# An antibody Fv at the surface of a HicA toxin

The target was a HicA-family addiction module toxin from Cyanophyceae. Its binding site combined a helical face with neighbouring strand and loop residues.

Target sequence: MPKLPRISGSEAVKALGRMGFYLDRQTGSHAVLKKPLVNESEEPCGEVVCVVPLHRELKTGTLAGVLKQAQVNPEEFISNL

Starting Fv: VH: EVQLVQSGAEVKKPGASVKVSCKASGYTFTRYDIHWVRQAPGQGLEWIGGIVPRSGNTFYRRKFQGRVTMTADTSTSTVYMELSSLRSEDTAVYYCARIGRRRRLRFAYWGQGTLVTVSS VL: DVQVTQSPSSLSASVGDRVTITCRSSQSLLDSNGKSSLSWYLHKPGKAPQLLIYEASTRASGVPDRFSGSGSGTDFTLTISSLQPEDFATYYCQQDYLITTTFGQGTKVEIK

Computed backbone of the complex, before any changes:
Amino acid sequence: MPKLPRISGSEAVKALGRMGFYLDRQTGSHAVLKKPLVNESEEPCGEVVCVVPLHRELKTGTLAGVLKQAQVNPEEFISNL
Amino acid sequence: EVQLVQSGAEVKKPGASVKVSCKASGYTFTRYDIHWVRQAPGQGLEWIGGIVPRSGNTFYRRKFQGRVTMTADTSTSTVYMELSSLRSEDTAVYYCARIGRRRRLRFAYWGQGTLVTVSS
Amino acid sequence: DVQVTQSPSSLSASVGDRVTITCRSSQSLLDSNGKSSLSWYLHKPGKAPQLLIYEASTRASGVPDRFSGSGSGTDFTLTISSLQPEDFATYYCQQDYLITTTFGQGTKVEIK
Repeated sequence: MPKLPRISGSEAVKALGRMGFYLDRQTGSHAVLKKPLVNESEEPCGEVVCVVPLHRELKTGTLAGVLKQAQVNPEEFISNL
Repeated sequence: EVQLVQSGAEVKKPGASVKVSCKASGYTFTRYDIHWVRQAPGQGLEWIGGIVPRSGNTFYRRKFQGRVTMTADTSTSTVYMELSSLRSEDTAVYYCARIGRRRRLRFAYWGQGTLVTVSS
Repeated sequence: DVQVTQSPSSLSASVGDRVTITCRSSQSLLDSNGKSSLSWYLHKPGKAPQLLIYEASTRASGVPDRFSGSGSGTDFTLTISSLQPEDFATYYCQQDYLITTTFGQGTKVEIK
């Protein structure tokens, strides 16, 4: 696990958007993001859902939890910041 | 210096498709997203969507979902936007634009624009 | 989603005038660095749009200091302190708080 930066919720949402997630809804101070999944035949096979707190600064543990929920590679996420 | 050079004007009939190109130079093509913004006659600026050239990931405004396809060719440093099922209200000048640093949706560099006219 | 609305839709002014244009967001655009995710653009017919201001108040490179931006959260203002002949154009505000972006409807600044 690479060292995660202290970033805002909005910065995390923007990086996940560049990785194929779309905003499903904003509920209070949280953003619900979804990314459609496809199998090897490029057919839809579900979706990944993650919830990002829209805090001014995310603790690294919170960000790590978001990335695990999103099923994204942390190094790839950092490259999208 | 960053340059975005777009393909020339197009005239299309309703129901057809148009593919506009945007050739980038003066920077590392795969480091910065390219977005498309249009302006119909008498209207304001309207964001269409964008593409991440490194991954090919796209994100489109919902209104255009299903009608727009963006692609990137890293070997030629060129992005394409294809809009299908054209209607007269798609008549507009189409701009490609590159984001600035920090990967925010603020467009520091723009192409010269491509007029697409849809008429019967 | 986040909407931004400009006022006025048009105005007439003379060279040397002070011009103000407002932009209101349907929700706060305040970001992690204490700055708002709001930009201003200038657009002339036949030319590409030009970024003037980002983060509500920061001038883009090469933009003259007669252009200034102010405001935070939901209410924003673009000010041109002394209008020049090249400033007659349409101005747009733009939000980029989350994944998508929205432009205001534009404010046309015309020669009186």

All structures and effects described here came from computation, and none was measured by experiment. Antibody residues are marked heavy or light, unmarked residues belong to the target, and numbering is sequential along each chain. The parent is the best design at each point.

## The third loops and their neighbours

The first variant combined heavy R103→Q and heavy L105→W in CDR-H3. The arginine had lain against target R18, N80 and L81 and bonded to the S79 backbone, while the leucine had no lasting contact. Predicted binding improved, and both mutations were kept. The glutamine rested on L81 and the tryptophan grazed K14. Relief of repulsion from R18 may have helped, but neither mutation was tested alone.

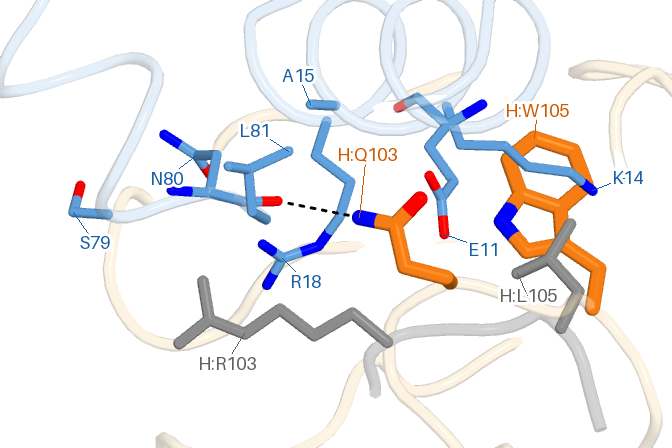
Heavy R103→Q and heavy L105→W near target K14, R18 and L81, with old side chains gray, new ones orange and target residues blue. The close-ups each come from a single predicted structure, whose polar contacts are dashed; the discussion ignores those that don't recur across predictions.

Heavy D33→I, light N33→Y and light Y97→L replaced, respectively, a salt bridge to R18, contacts with S8 and E11, and a hydrogen bond to Q26. On this prediction, they would make binding far weaker. The complex could not be modelled reliably. Loss of the salt bridge was one plausible cause.

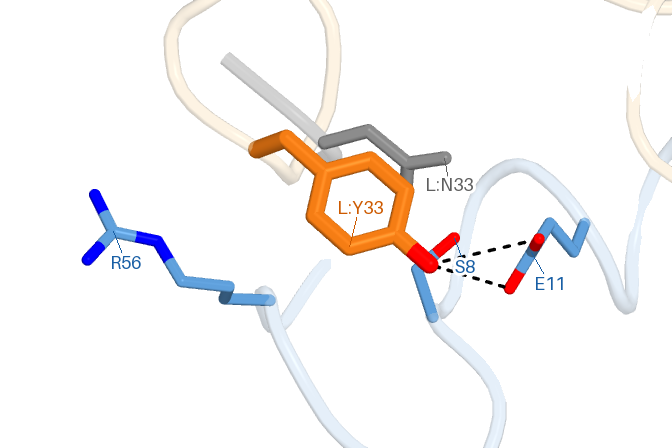
Light N33→Y beside target S8, E11 and R56.

In CDR-L3, light Y97→Q, L98→E and I99→L came together. The tyrosine had bonded to Q26, while the other two covered a largely hydrophobic patch around V13 and L23. With these installed, the Fv was expected to be a far inferior binder, and its placement was uncertain. Forcing a charged glutamate against nonpolar surface may have been costly.

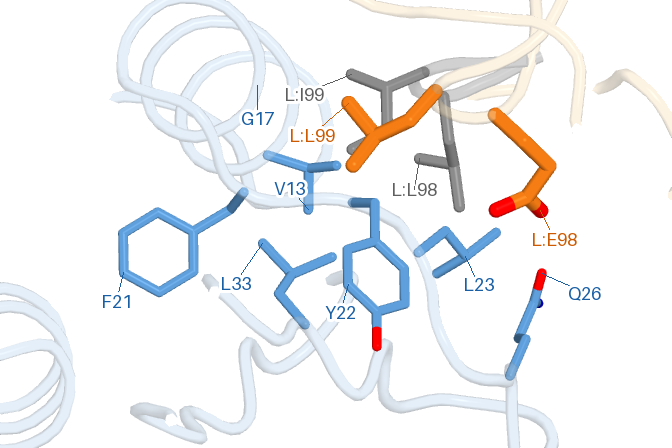
Light I99→L and L98→E, laid onto the parent's pose, near target V13, Y22 and L23.

## Around R18 and the CDR-L1 edge

Heavy V52→L lengthened a CDR-H2 side chain that leaned on target R18. The variant was modelled as a weaker binder than its parent. Leucine reached both R18 and N80, but light D96 lost a salt bridge to K14, suggesting that the added bulk shifted the wider interface.

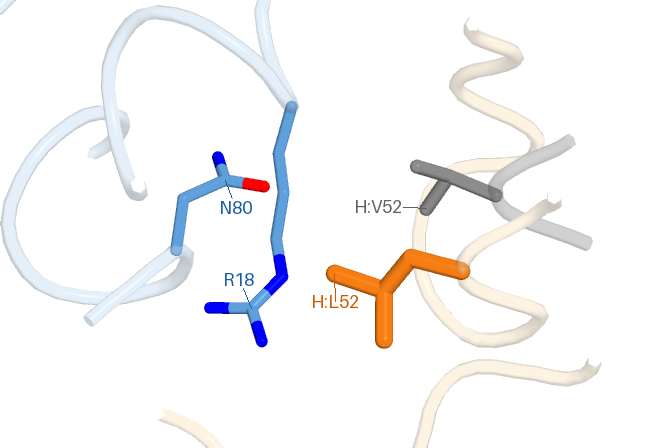
Heavy V52→L beside target R18 and N80.

Heavy S55→E, light Q27→H and light D31→S altered residues that only brushed R18, Q26 and S10, respectively. Computed affinity worsened greatly. The glutamate found no steady partner, the other two made glancing contacts, and light S32 lost backbone-mediated bonds with S10. A disturbed CDR-L1 was possible, though the contacts did not explain so large a loss.

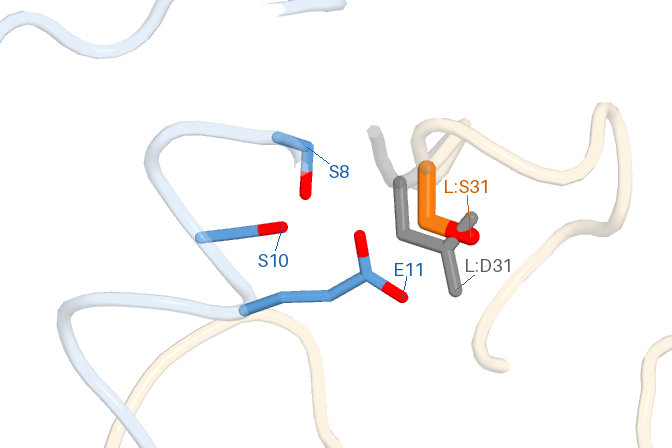
Light D31→S near target S8, S10 and E11, with the parent laid onto the new pose.

Heavy F59→P and light G34→P replaced residues in slight contact with G17 and R56, respectively. Predicted binding fell sharply. The heavy-chain proline held no contact, the light-chain one still skimmed R56, and light S32 lost its bonds to S10. Proline restricts the backbone and removes its amide hydrogen, so either could have distorted a loop.

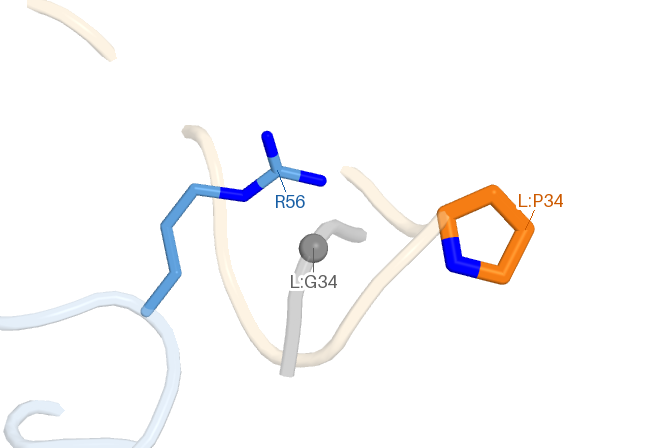
Light G34→P near target R56, with the parent laid onto the new pose.

Heavy D33→Q exchanged the CDR-H1 carboxylate paired with R18 for a longer, neutral amide. This mutation was predicted to make binding far weaker, and no dependable binding geometry emerged. Because it came alone, it pointed to the aspartate as an anchor: polarity without the charge and short reach apparently did not suffice.

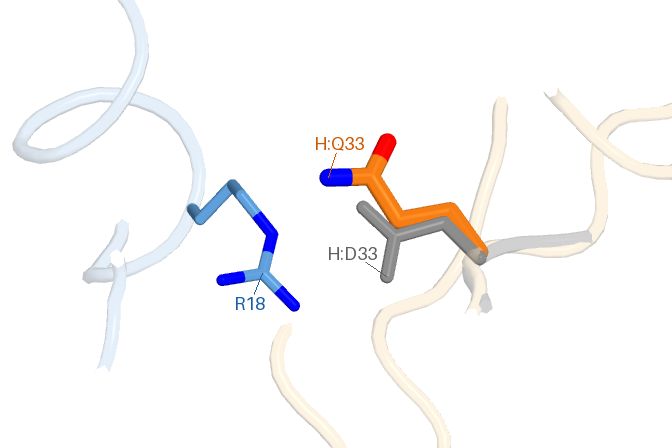
Heavy D33→Q, laid onto the parent's pose, facing target R18.

Heavy V52→Q put a polar side chain where valine had rested against R18. With it installed, the Fv was expected to bind far less well. Glutamine bonded to N80 but gave up the packing against R18. Together with the leucine result, this suggested a space suited to something small and nonpolar.

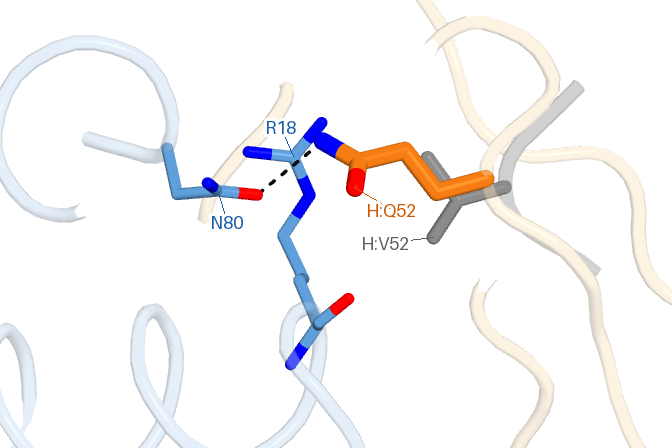
Heavy V52→Q beside target R18 and N80.

## The V13 patch and the helical face

Light I99→L moved the branch point of a side chain touching V13, K14, G17, Y22 and L23. The variant was modelled as a stronger binder and became the parent. Leucine kept the same partners, while heavy F59 settled against G17 and R18 and heavy Q103 bonded to R18. Better shape fit was the likely reason. The earlier CDR-L3 triple had therefore probably suffered from its other mutations.

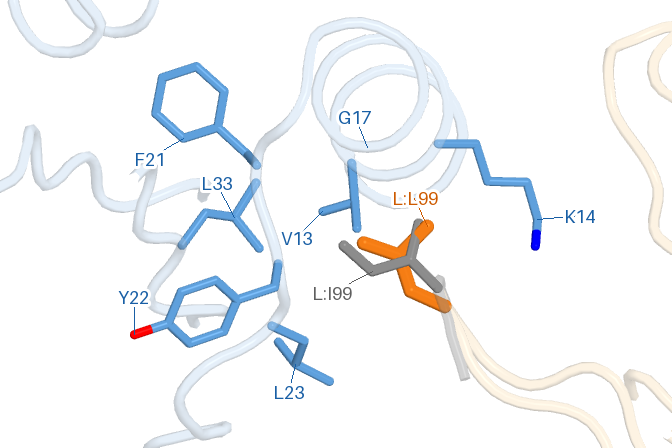
Light I99→L among target V13, K14, G17, Y22 and L23.

Heavy S55→N changed a CDR-H2 residue at the fringe of R18. Computed affinity stayed about the same, and the parent was retained. Asparagine added a hydrogen bond to the R18 backbone, which perhaps only repaid the cost of shedding water.

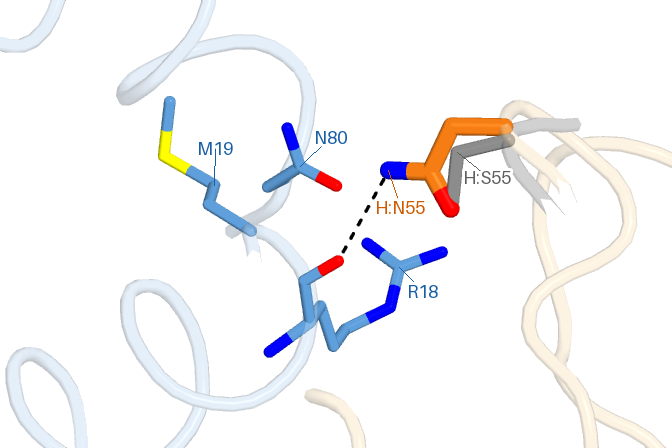
Heavy S55→N near target R18, M19 and N80.

Heavy Q103→N, light N33→T and light L99→N were combined. The glutamine had bonded to R18, the asparagine had brushed S8, S10 and R56, and the leucine had covered the V13 patch. Predicted binding was reduced. Heavy N103 turned to K14 and N80, light T33 lost contact, and light N99 kept only V13. Lost hydrophobic coverage probably contributed.

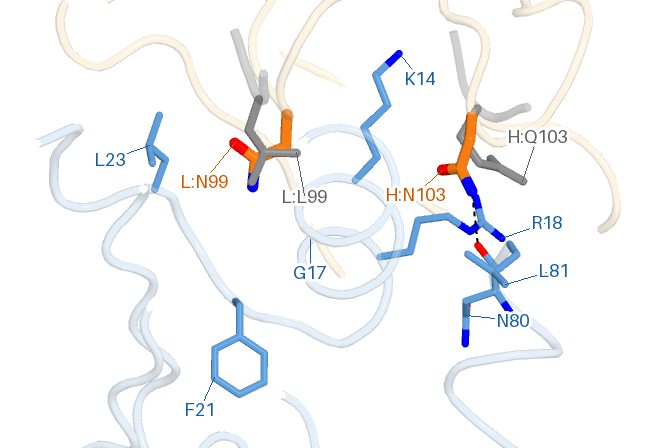
Light L99→N and heavy Q103→N near target K14, G17, R18, L23 and N80.

Heavy D33→F and light S32→W placed aromatic rings at the R18 salt bridge and at a serine that bonded to S10 and touched L54 and H55. On this prediction, binding would be far weaker. No trustworthy complex was obtained, as with every replacement of heavy D33, although crowding by tryptophan may have added to the loss.

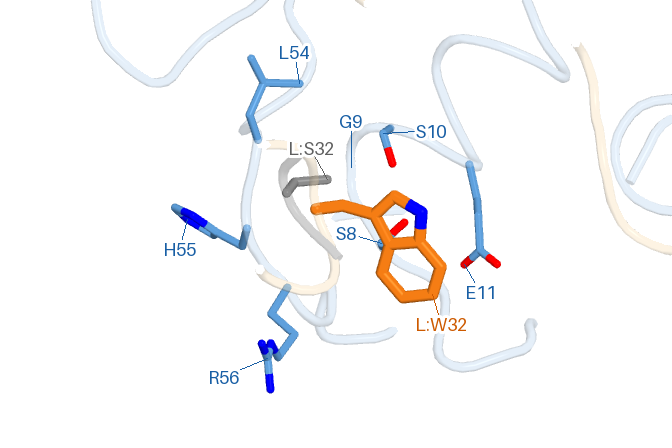
Light S32→W, laid onto the parent's pose, near target S10, L54 and H55.

## The rim at R56, Q26 and G17

Heavy Q103→R restored the starting residue, alongside light G34→D and light Y97→F. The glutamine had bonded to R18, the glycine had grazed R56, and the tyrosine had bonded to Q26. With these installed, the Fv was predicted to be a superior binder, and all three were carried forward. Light D34 formed a salt bridge with R56, light F97 lay against S10, and heavy R103 now met E11 and L81. The new charge pair was an attractive explanation, but its share was not isolated.

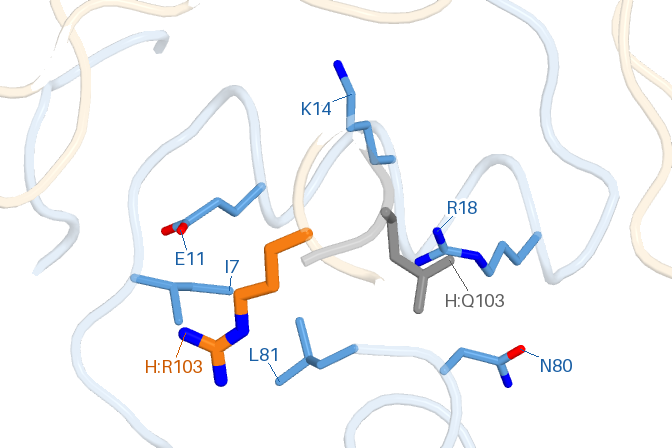
Heavy Q103→R near target E11, R18 and L81.

Light D34→E lengthened the acid paired with R56. The variant was modelled as about equally effective, and the parent stayed. Glutamate preserved the salt bridge, suggesting that this site tolerated either reach.

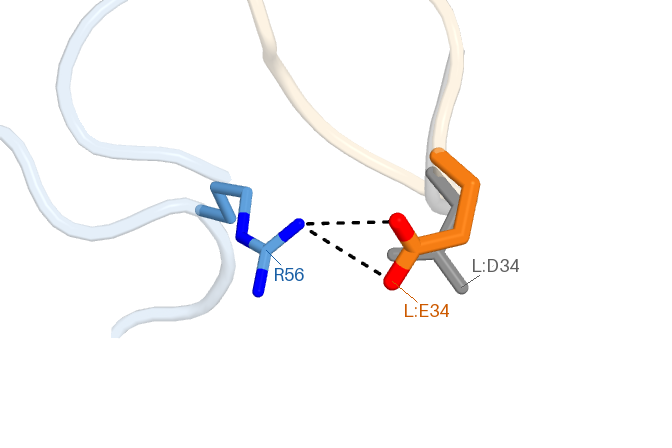
Light D34→E facing target R56.

Heavy F59→Y and light Q27→H changed a ring lying over G17 and R18 and a glutamine at the margin of Q26. Computed affinity worsened. Tyrosine still covered G17 but traded its packing against R18 for a bond to that residue's backbone, while histidine bonded to Q26. The new bonds may not have offset desolvation and lost packing.

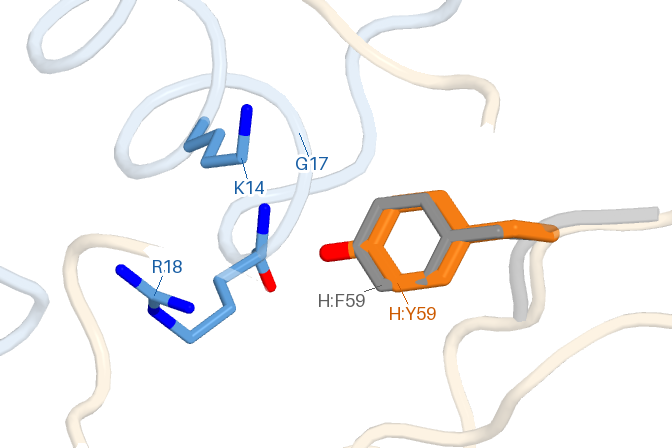
Heavy F59→Y near target K14, G17 and R18.

## The interface as a whole

The best design carried heavy L105→W and light G34→D, Y97→F and I99→L. Its predicted binding was far better than that of the starting Fv, and its interface was modelled with confidence.

Final Fv: VH: EVQLVQSGAEVKKPGASVKVSCKASGYTFTRYDIHWVRQAPGQGLEWIGGIVPRSGNTFYRRKFQGRVTMTADTSTSTVYMELSSLRSEDTAVYYCARIGRRRRWRFAYWGQGTLVTVSS VL: DVQVTQSPSSLSASVGDRVTITCRSSQSLLDSNDKSSLSWYLHKPGKAPQLLIYEASTRASGVPDRFSGSGSGTDFTLTISSLQPEDFATYYCQQDFLLTTTFGQGTKVEIK

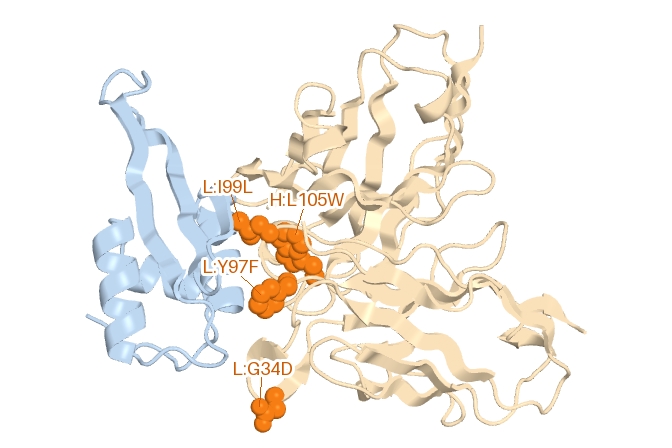
The final complex, with the target pale blue, the binder pale orange and side chains that differ from the start as orange spheres.

The predictions favored a binder that held target R18 with an aspartate at heavy 33, flanked by a compact valine at heavy 52 and a phenylalanine at heavy 59. They also favored leucines at light 98 and 99 over the V13 and L23 patch. Either acid at light 34 paired with R56, while heavy W105 and light F97 covered K14 and S10, although support for these additions came only from combined mutations.

The changes to avoid, on these predictions, were replacing heavy D33 and enlarging heavy V52, and less certainly, putting polar residues on the hydrophobic patch or prolines in the contact loops. An extra hydrogen bond was not in itself enough to improve predicted binding.